Biochemist: The target is tRNA-specific adenosine deaminase 2 from Pancrustacea: MDWSIYMNKSLNLAKEALKAGEVPVGCIFVDNDGNILASGRNTVNETKNATRHAEINCIDIIIEDGLLEKLSTITVVVTVEPCIMCAAMLTNIGCTKIIYGCANDRFGGCGTVLMVPGLEKLKVQGDFYGNQSMDLLKQFYKGQNPNAPKNKVKRKAIKL

The starting minibinder is: MRLSDVLQEAFQEAKEQGLSPIERHFAVALRFIEFLKSRPDYQEFFDNFEEMEEAFEELFEKYQ

Folding the sequences together gives this model.
Amino acid sequence: MDWSIYMNKSLNLAKEALKAGEVPVGCIFVDNDGNILASGRNTVNETKNATRHAEINCIDIIIEDGLLEKLSTITVVVTVEPCIMCAAMLTNIGCTKIIYGCANDRFGGCGTVLMVPGLEKLKVQGDFYGNQSMDLLKQFYKGQNPNAPKNKVKRKAIKL
Amino acid sequence: MRLSDVLQEAFQEAKEQGLSPIERHFAVALRFIEFLKSRPDYQEFFDNFEEMEEAFEELFEKYQ
Repeated sequence: MDWSIYMNKSLNLAKEALKAGEVPVGCIFVDNDGNILASGRNTVNETKNATRHAEINCIDIIIEDGLLEKLSTITVVVTVEPCIMCAAMLTNIGCTKIIYGCANDRFGGCGTVLMVPGLEKLKVQGDFYGNQSMDLLKQFYKGQNPNAPKNKVKRKAIKL
Repeated sequence: MRLSDVLQEAFQEAKEQGLSPIERHFAVALRFIEFLKSRPDYQEFFDNFEEMEEAFEELFEKYQ
């Protein structure tokens, strides 16, 4: 299976997040047959919910679509290393593999800050299109958030 | 209650308790495990809940 096709789809979702004034993270859940079962981007700022990372939004889609039995077949393709929260959740739902782009220096749960319990049972591949992922993050932190109040002091990105 | 609402509640409680950003990640992860344990439809996928909780609590103390 050519994972570059799927990472490019996640990068396009990350670009959508950037345009929407969000931290540019995109994520897809792919089954063993190559079907995309869920796709999502970061929506923390627009929902005012610090837990609305791309991965959580994908999990919500799987739950809403009644696809819980497929979770054990999922490969997660995400542009940025899952944070501790997301890595813990992905491990606990039983996905088989995580492919991520750039490291998450502040909260990375797949090896950068720590490795969440149970992650050793999964295959994890990092630094896959990592430069492209990092370039999007750099753009977000340098630029104005399009959804931010125009007359107010720019806020830092919401941390978990 | 949706999963994301449960997690947001845990995040806000941890923030109000004065937990650090890293500690909040652990608090939310532990609440996620508790959420799964409360649901019969998930229990067949997660037969090692106590082991997972102990592992997260050990990490939490390490990063305090």

Structural biologist: All structures here are computer models, and their effects on binding are predicted, not measured.

Biochemist: What happens with methionine in place of Leu7 and phenylalanine in place of Tyr42, in the binder's first and third helices?

Structural biologist: Predicted affinity is essentially unchanged. Neither this candidate nor the starting design docks convincingly, so there are no reliable contacts to compare. The starting design remains the current lead.

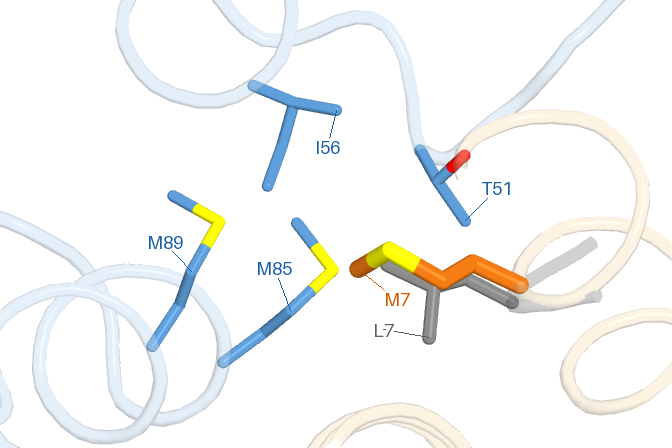
Methionine in place of Leu7 near target Thr51, Ile56, Met85 and Met89, with the old side chain gray, the new one orange and target residues blue. In every panel, a dashed line is a polar contact in that particular model; the text counts only contacts that most of the models share.

Biochemist: And asparagine in place of Gln8, in the first helix?

Structural biologist: Predicted binding stays about the same. The shorter amide rests against the target's Asn49, where the glutamine has no dependable placement, but that brings no gain and is not kept.

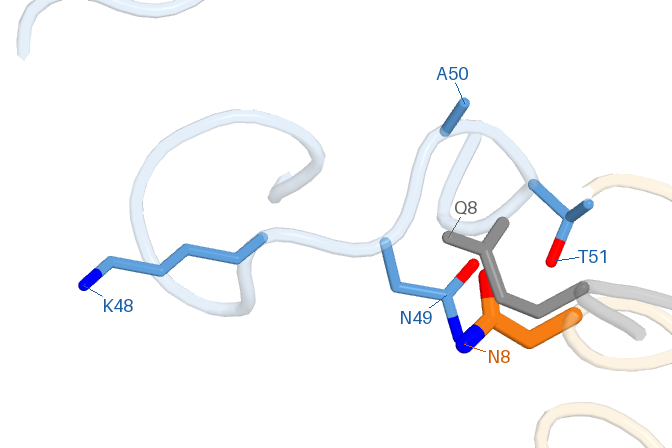
Asparagine in place of Gln8, with target Asn49 and Ala50.

Biochemist: What about tyrosine in place of Asn48, in a binder loop?

Structural biologist: There is no real shift in predicted affinity. With either the small amide or the aromatic ring, the binder's position is uncertain, so the current lead stands.

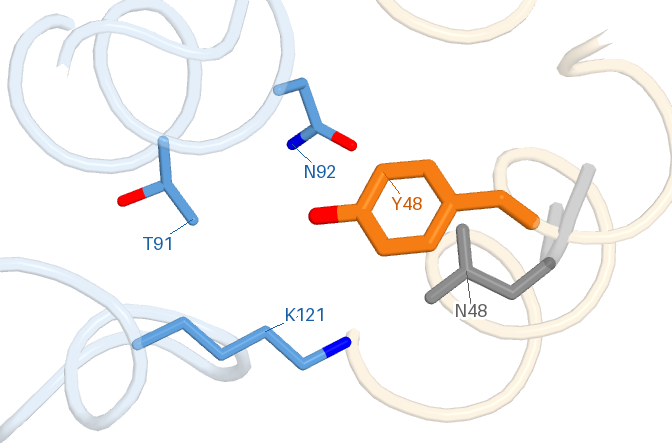
Tyrosine in place of Asn48, with target Thr91, Asn92 and Lys121.

Biochemist: How about isoleucine in place of Phe26, in the second helix, with phenylalanine in place of Tyr42?

Structural biologist: Predicted binding is far stronger, and this becomes the current lead. The binder now docks convincingly, with Phe42 against the target's Ile63 and Leu68, and Ile26 grazing its Ile84. Losing a hydroxyl plausibly suits that greasy patch, but Phe42 brings no gain in the first candidate, and neither mutation appears alone, so the credit is shared.

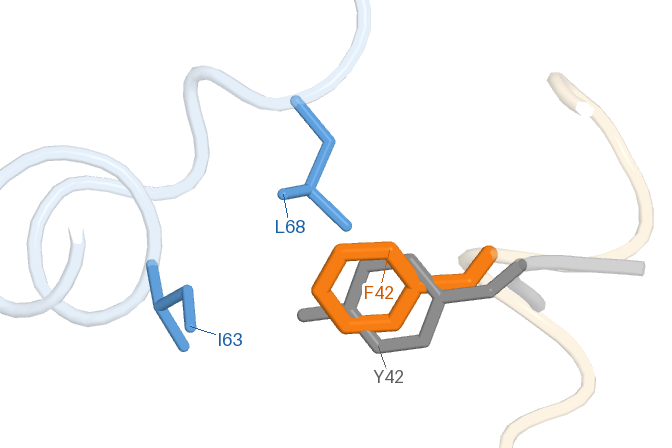
Phenylalanine in place of Tyr42, with target Ile63 and Leu68.

Biochemist: What comes of aspartate in place of both Ser4 and Leu59, in the first and fourth helices?

Structural biologist: Predicted affinity decreases sharply, and the docking becomes unreliable. In the current lead, Ser4 hydrogen-bonds to the target's Asn49 and Arg52, while Leu59 lies against its Leu114. Charge may disturb either the polar fit or the hydrophobic one, so both mutations are dropped.

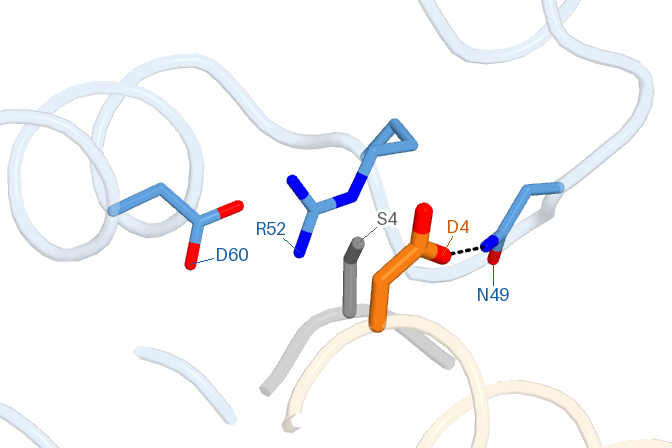
Aspartate in place of Ser4, with target Asn49, Arg52 and Asp60.

Biochemist: And proline in place of His25, in the second helix?

Structural biologist: That makes predicted binding much weaker. His25 nestles among the target's Cys83, Ile84, Met85, Phe107 and Leu160, whereas the mutant finds no settled position. Proline removes the imidazole and probably distorts the helix too, so histidine stays.

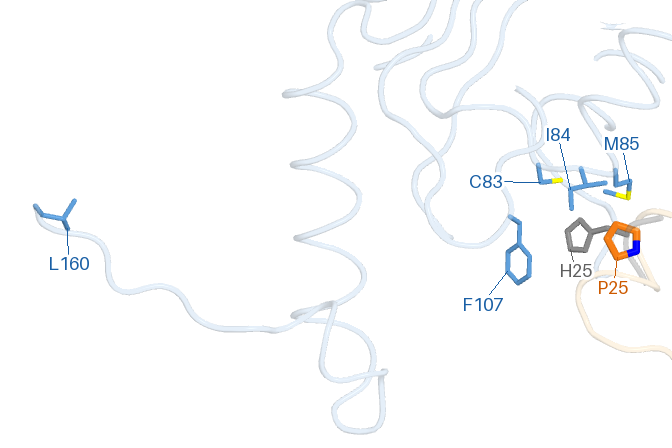
Proline in place of His25, with target Cys83, Ile84, Met85, Phe107 and Leu160.

Biochemist: What about phenylalanine in place of Leu7, with alanine in place of Val28 in the second helix?

Structural biologist: The pair is rejected, with a large decrease in predicted affinity. Phe7 keeps leucine's contacts with target Thr51, Ile56 and Met89 and adds Met85, which Ala28 touches just as valine does. Binder Leu36 loses target Asn92, hinting that the altered bulk shifts the fit.

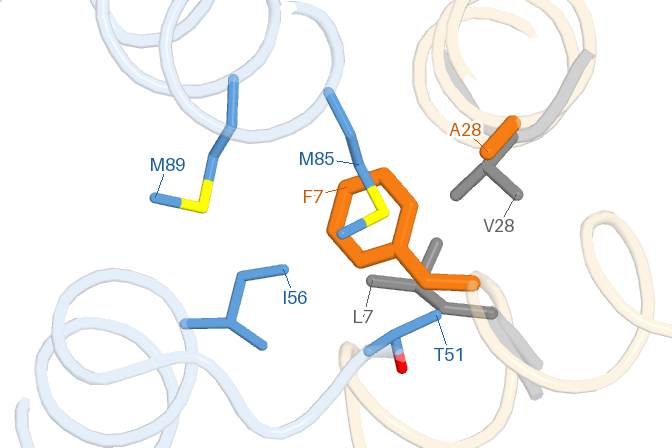
Phenylalanine in place of Leu7 and alanine in place of Val28, with target Thr51, Ile56, Met85 and Met89.

Biochemist: How does proline in place of Asp41 fare, in the third helix?

Structural biologist: Predicted binding is weaker, so aspartate stays. Both residues touch the target's Leu68, but binder Phe11 loses target Thr51. Proline may alter the backbone, though the local contacts give no clear explanation.

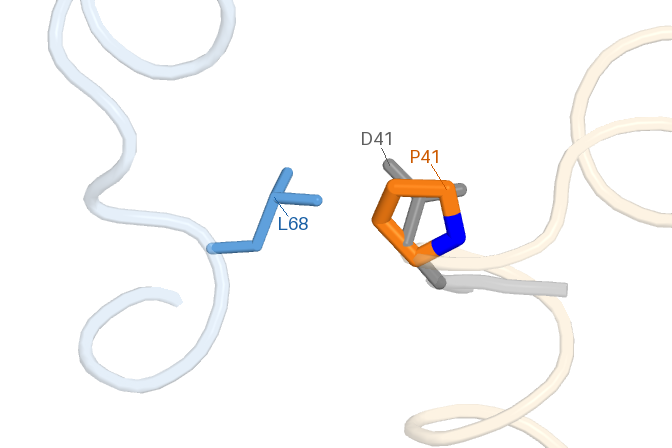
Proline in place of Asp41, with target Leu68.

Biochemist: And arginine in place of Ala29 with histidine in place of Leu36, both in the second helix?

Structural biologist: Predicted affinity decreases steeply, leaving no credible docking. In the current lead, which stands, Ala29 brushes the target's Ala88 and Leu36 rests on its Asn92. A long, charged arginine may not fit, but histidine could also be responsible.

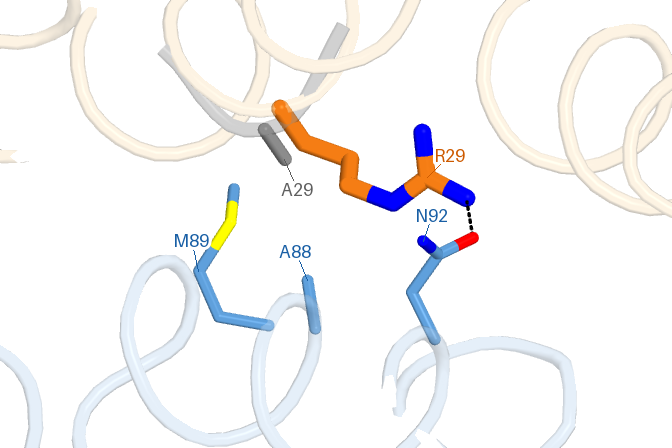
Arginine in place of Ala29, with target Ala88, Met89 and Asn92.

Biochemist: What does phenylalanine in place of Leu7 do alone?

Structural biologist: It gives weaker predicted binding and is dropped. The ring keeps target Thr51 and Ile56 but trades Met89 for Met85, and may fit less well than leucine, despite new polar contacts from the binder's N-terminal residues to target Asp60. The larger loss alongside Ala28 suggests that trimming Val28 adds a cost.

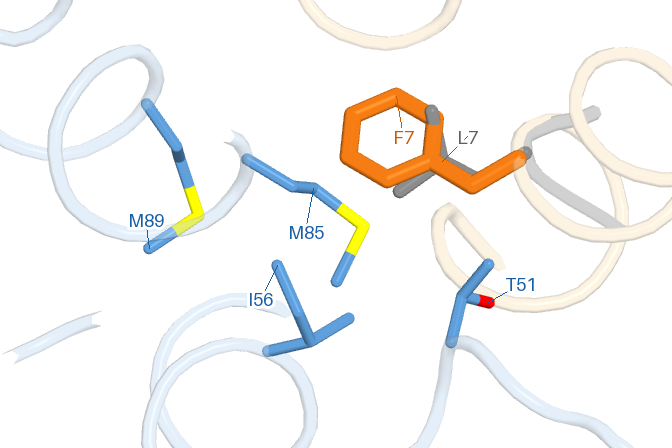
Phenylalanine in place of Leu7, with target Thr51, Ile56, Met85 and Met89.

Biochemist: And leucine in place of Phe42?

Structural biologist: Predicted affinity holds roughly steady. Leucine keeps the target's Leu68 but not its Ile63, and binder Asp41 also loses that Leu68. A smaller hydrophobe seems adequate, though the current lead retains phenylalanine.

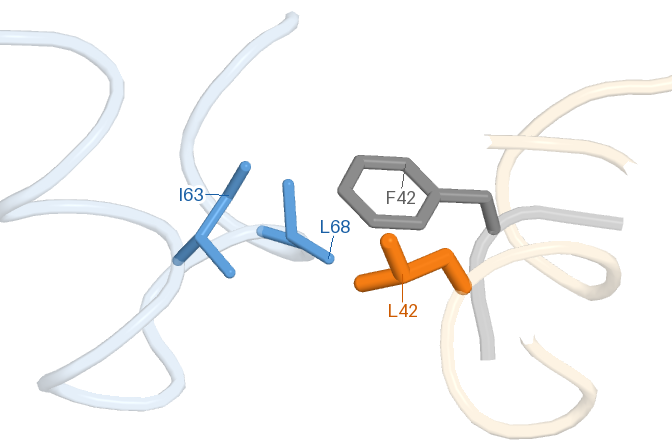
Leucine in place of Phe42, with target Ile63 and Leu68.

Biochemist: What about leucine in place of Phe45, also in the third helix?

Structural biologist: Predicted affinity increases, making this the current lead. Phenylalanine touches the target's Leu68 and Glu69, while leucine keeps only the hydrophobic partner. Withdrawing a ring from beside a carboxylate may help, although contacts also change elsewhere, with binder Leu3 moving from target Ile59 and Ile63 to Asp60.

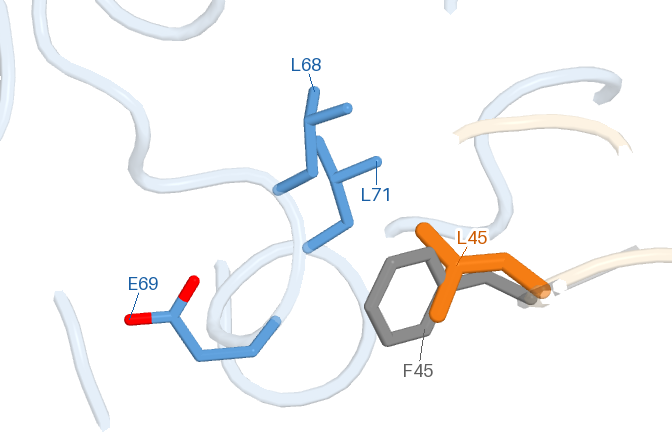
Leucine in place of Phe45, with target Leu68, Glu69 and Leu71.

Biochemist: And leucine in place of Ile26?

Structural biologist: Predicted binding weakens, so isoleucine stays. Leucine presses more fully on the target's Ile84, while target Asn92 gains binder Phe32, Ile33 and Leu36 but loses Met52. The different branching may reposition the helices, and closer contact is no guarantee of a better fit.

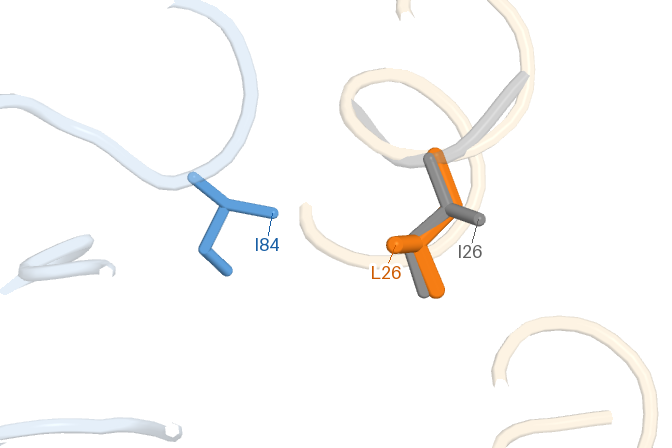
Leucine in place of Ile26, with target Ile84.

Biochemist: What follows from histidine in place of Leu7, with aspartate in place of Glu51 in the fourth helix?

Structural biologist: Predicted binding is far weaker, and neither is kept. Histidine retains target Thr51 but loses Ile56 and Met89, as might be expected of a polar ring on a greasy surface. Binder position 51 has no consistent target contact either way, though it could matter through helix stability.

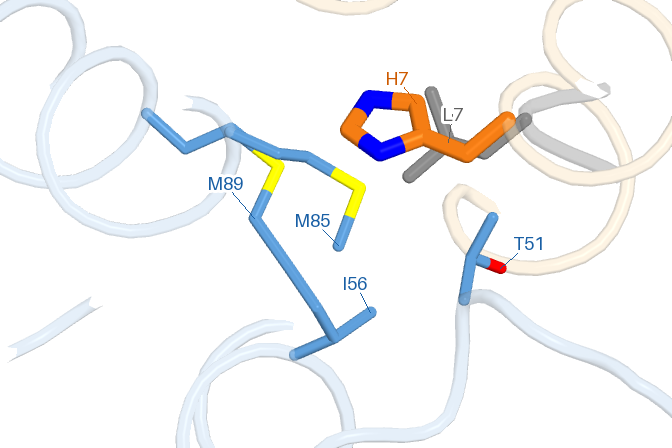
Histidine in place of Leu7, with target Thr51, Ile56, Met85 and Met89.

Biochemist: How about tyrosine in place of Arg2 and glutamine in place of Leu3, at the N-terminus?

Structural biologist: Predicted affinity decreases, so the current lead stands. Tyr2 avoids arginine's like-charge neighbor, target Arg52, but swaps a salt bridge to target Glu64 for a hydrogen bond. Gln3 adds a hydrogen bond to target Asp60 and touches Ile59 and Ile63. Those gains may not offset binder Ser4 and Gln8 losing their hydrogen bonds to target Asn49 and Ala50.

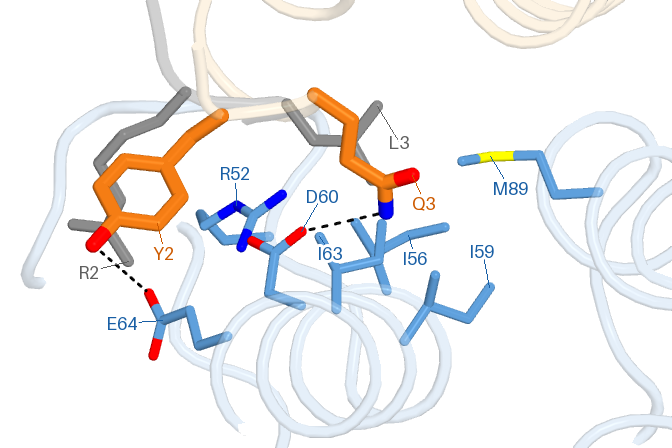
Tyrosine in place of Arg2 and glutamine in place of Leu3, with target Arg52, Asp60 and Glu64.

Biochemist: And glycine in place of Phe32, in the second helix?

Structural biologist: Predicted affinity increases greatly, and this becomes the current lead. The ring lies against the target's Met89 and Ile93, whereas glycine only skims Met89. Binder Leu3 gains contact with target Ile59 and a backbone hydrogen bond to Asp60. Glycine usually destabilizes helices, so removing bulk probably helps by letting the surfaces settle together.

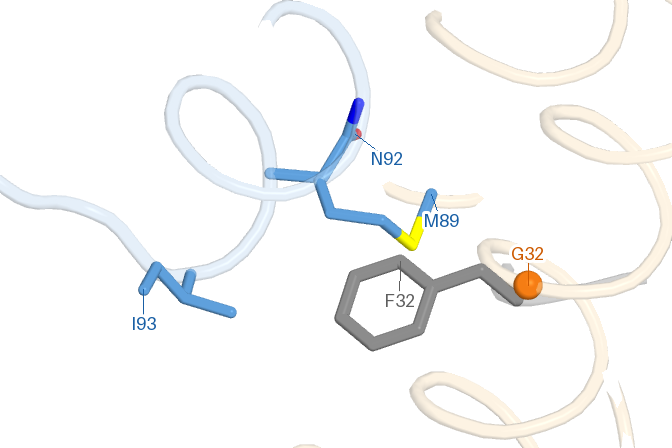
Glycine in place of Phe32, with target Met89, Asn92 and Ile93.

Biochemist: What about serine in place of Asn48?

Structural biologist: Predicted binding is effectively unchanged. Both small polar side chains only graze the target's Lys121, suggesting a peripheral position, and asparagine stays.

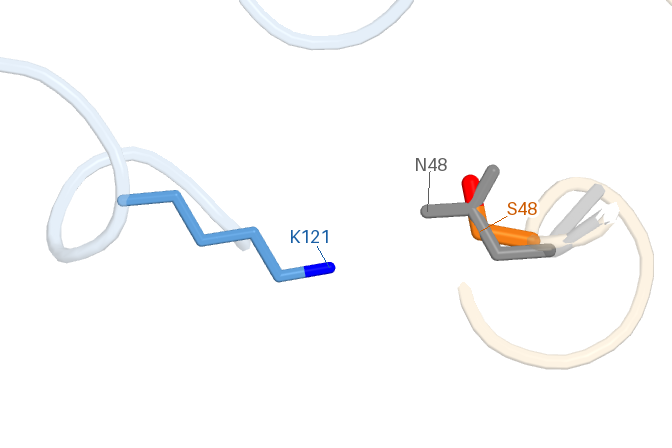
Serine in place of Asn48, with target Lys121.

Biochemist: Which design is best overall?

Structural biologist: The one carrying Ile26, Gly32, Phe42 and Leu45, with far stronger predicted binding than the start: MRLSDVLQEAFQEAKEQGLSPIERHIAVALRGIEFLKSRPDFQELFDNFEEMEEAFEELFEKYQ

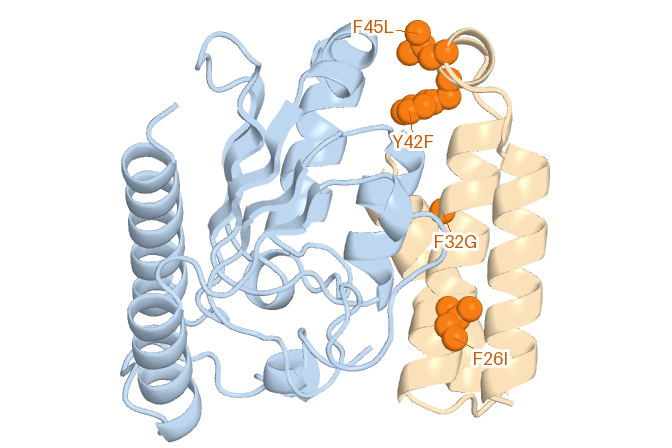
The final complex, with the target pale blue, the binder pale orange and side chains that differ from the start as orange spheres.

Biochemist: So what does this target want from a binder?

Structural biologist: The predictions favor well-fitted hydrophobic side chains with polar anchors. Binder Leu7 covers target Thr51, Ile56 and Met85, Val28 also meets Met85, and His25 sits among target Cys83, Ile84, Phe107 and Leu160. Binder Phe42 and Leu45 cover target Leu68, while Met52, Phe56 and Leu59 line the target loop from Leu114 to Gly118. For anchors, binder Arg2 pairs with target Glu64, and Ser4 and Gln8 hydrogen-bond to the target's Asn49 to Thr51 stretch.

The predictions also favor restraint in size at binder positions 7, 32 and 45, and isoleucine over leucine at 26. They argue against proline at 25 or 41 and, less certainly because those mutations come in pairs, against polar or charged side chains at hydrophobic contacts.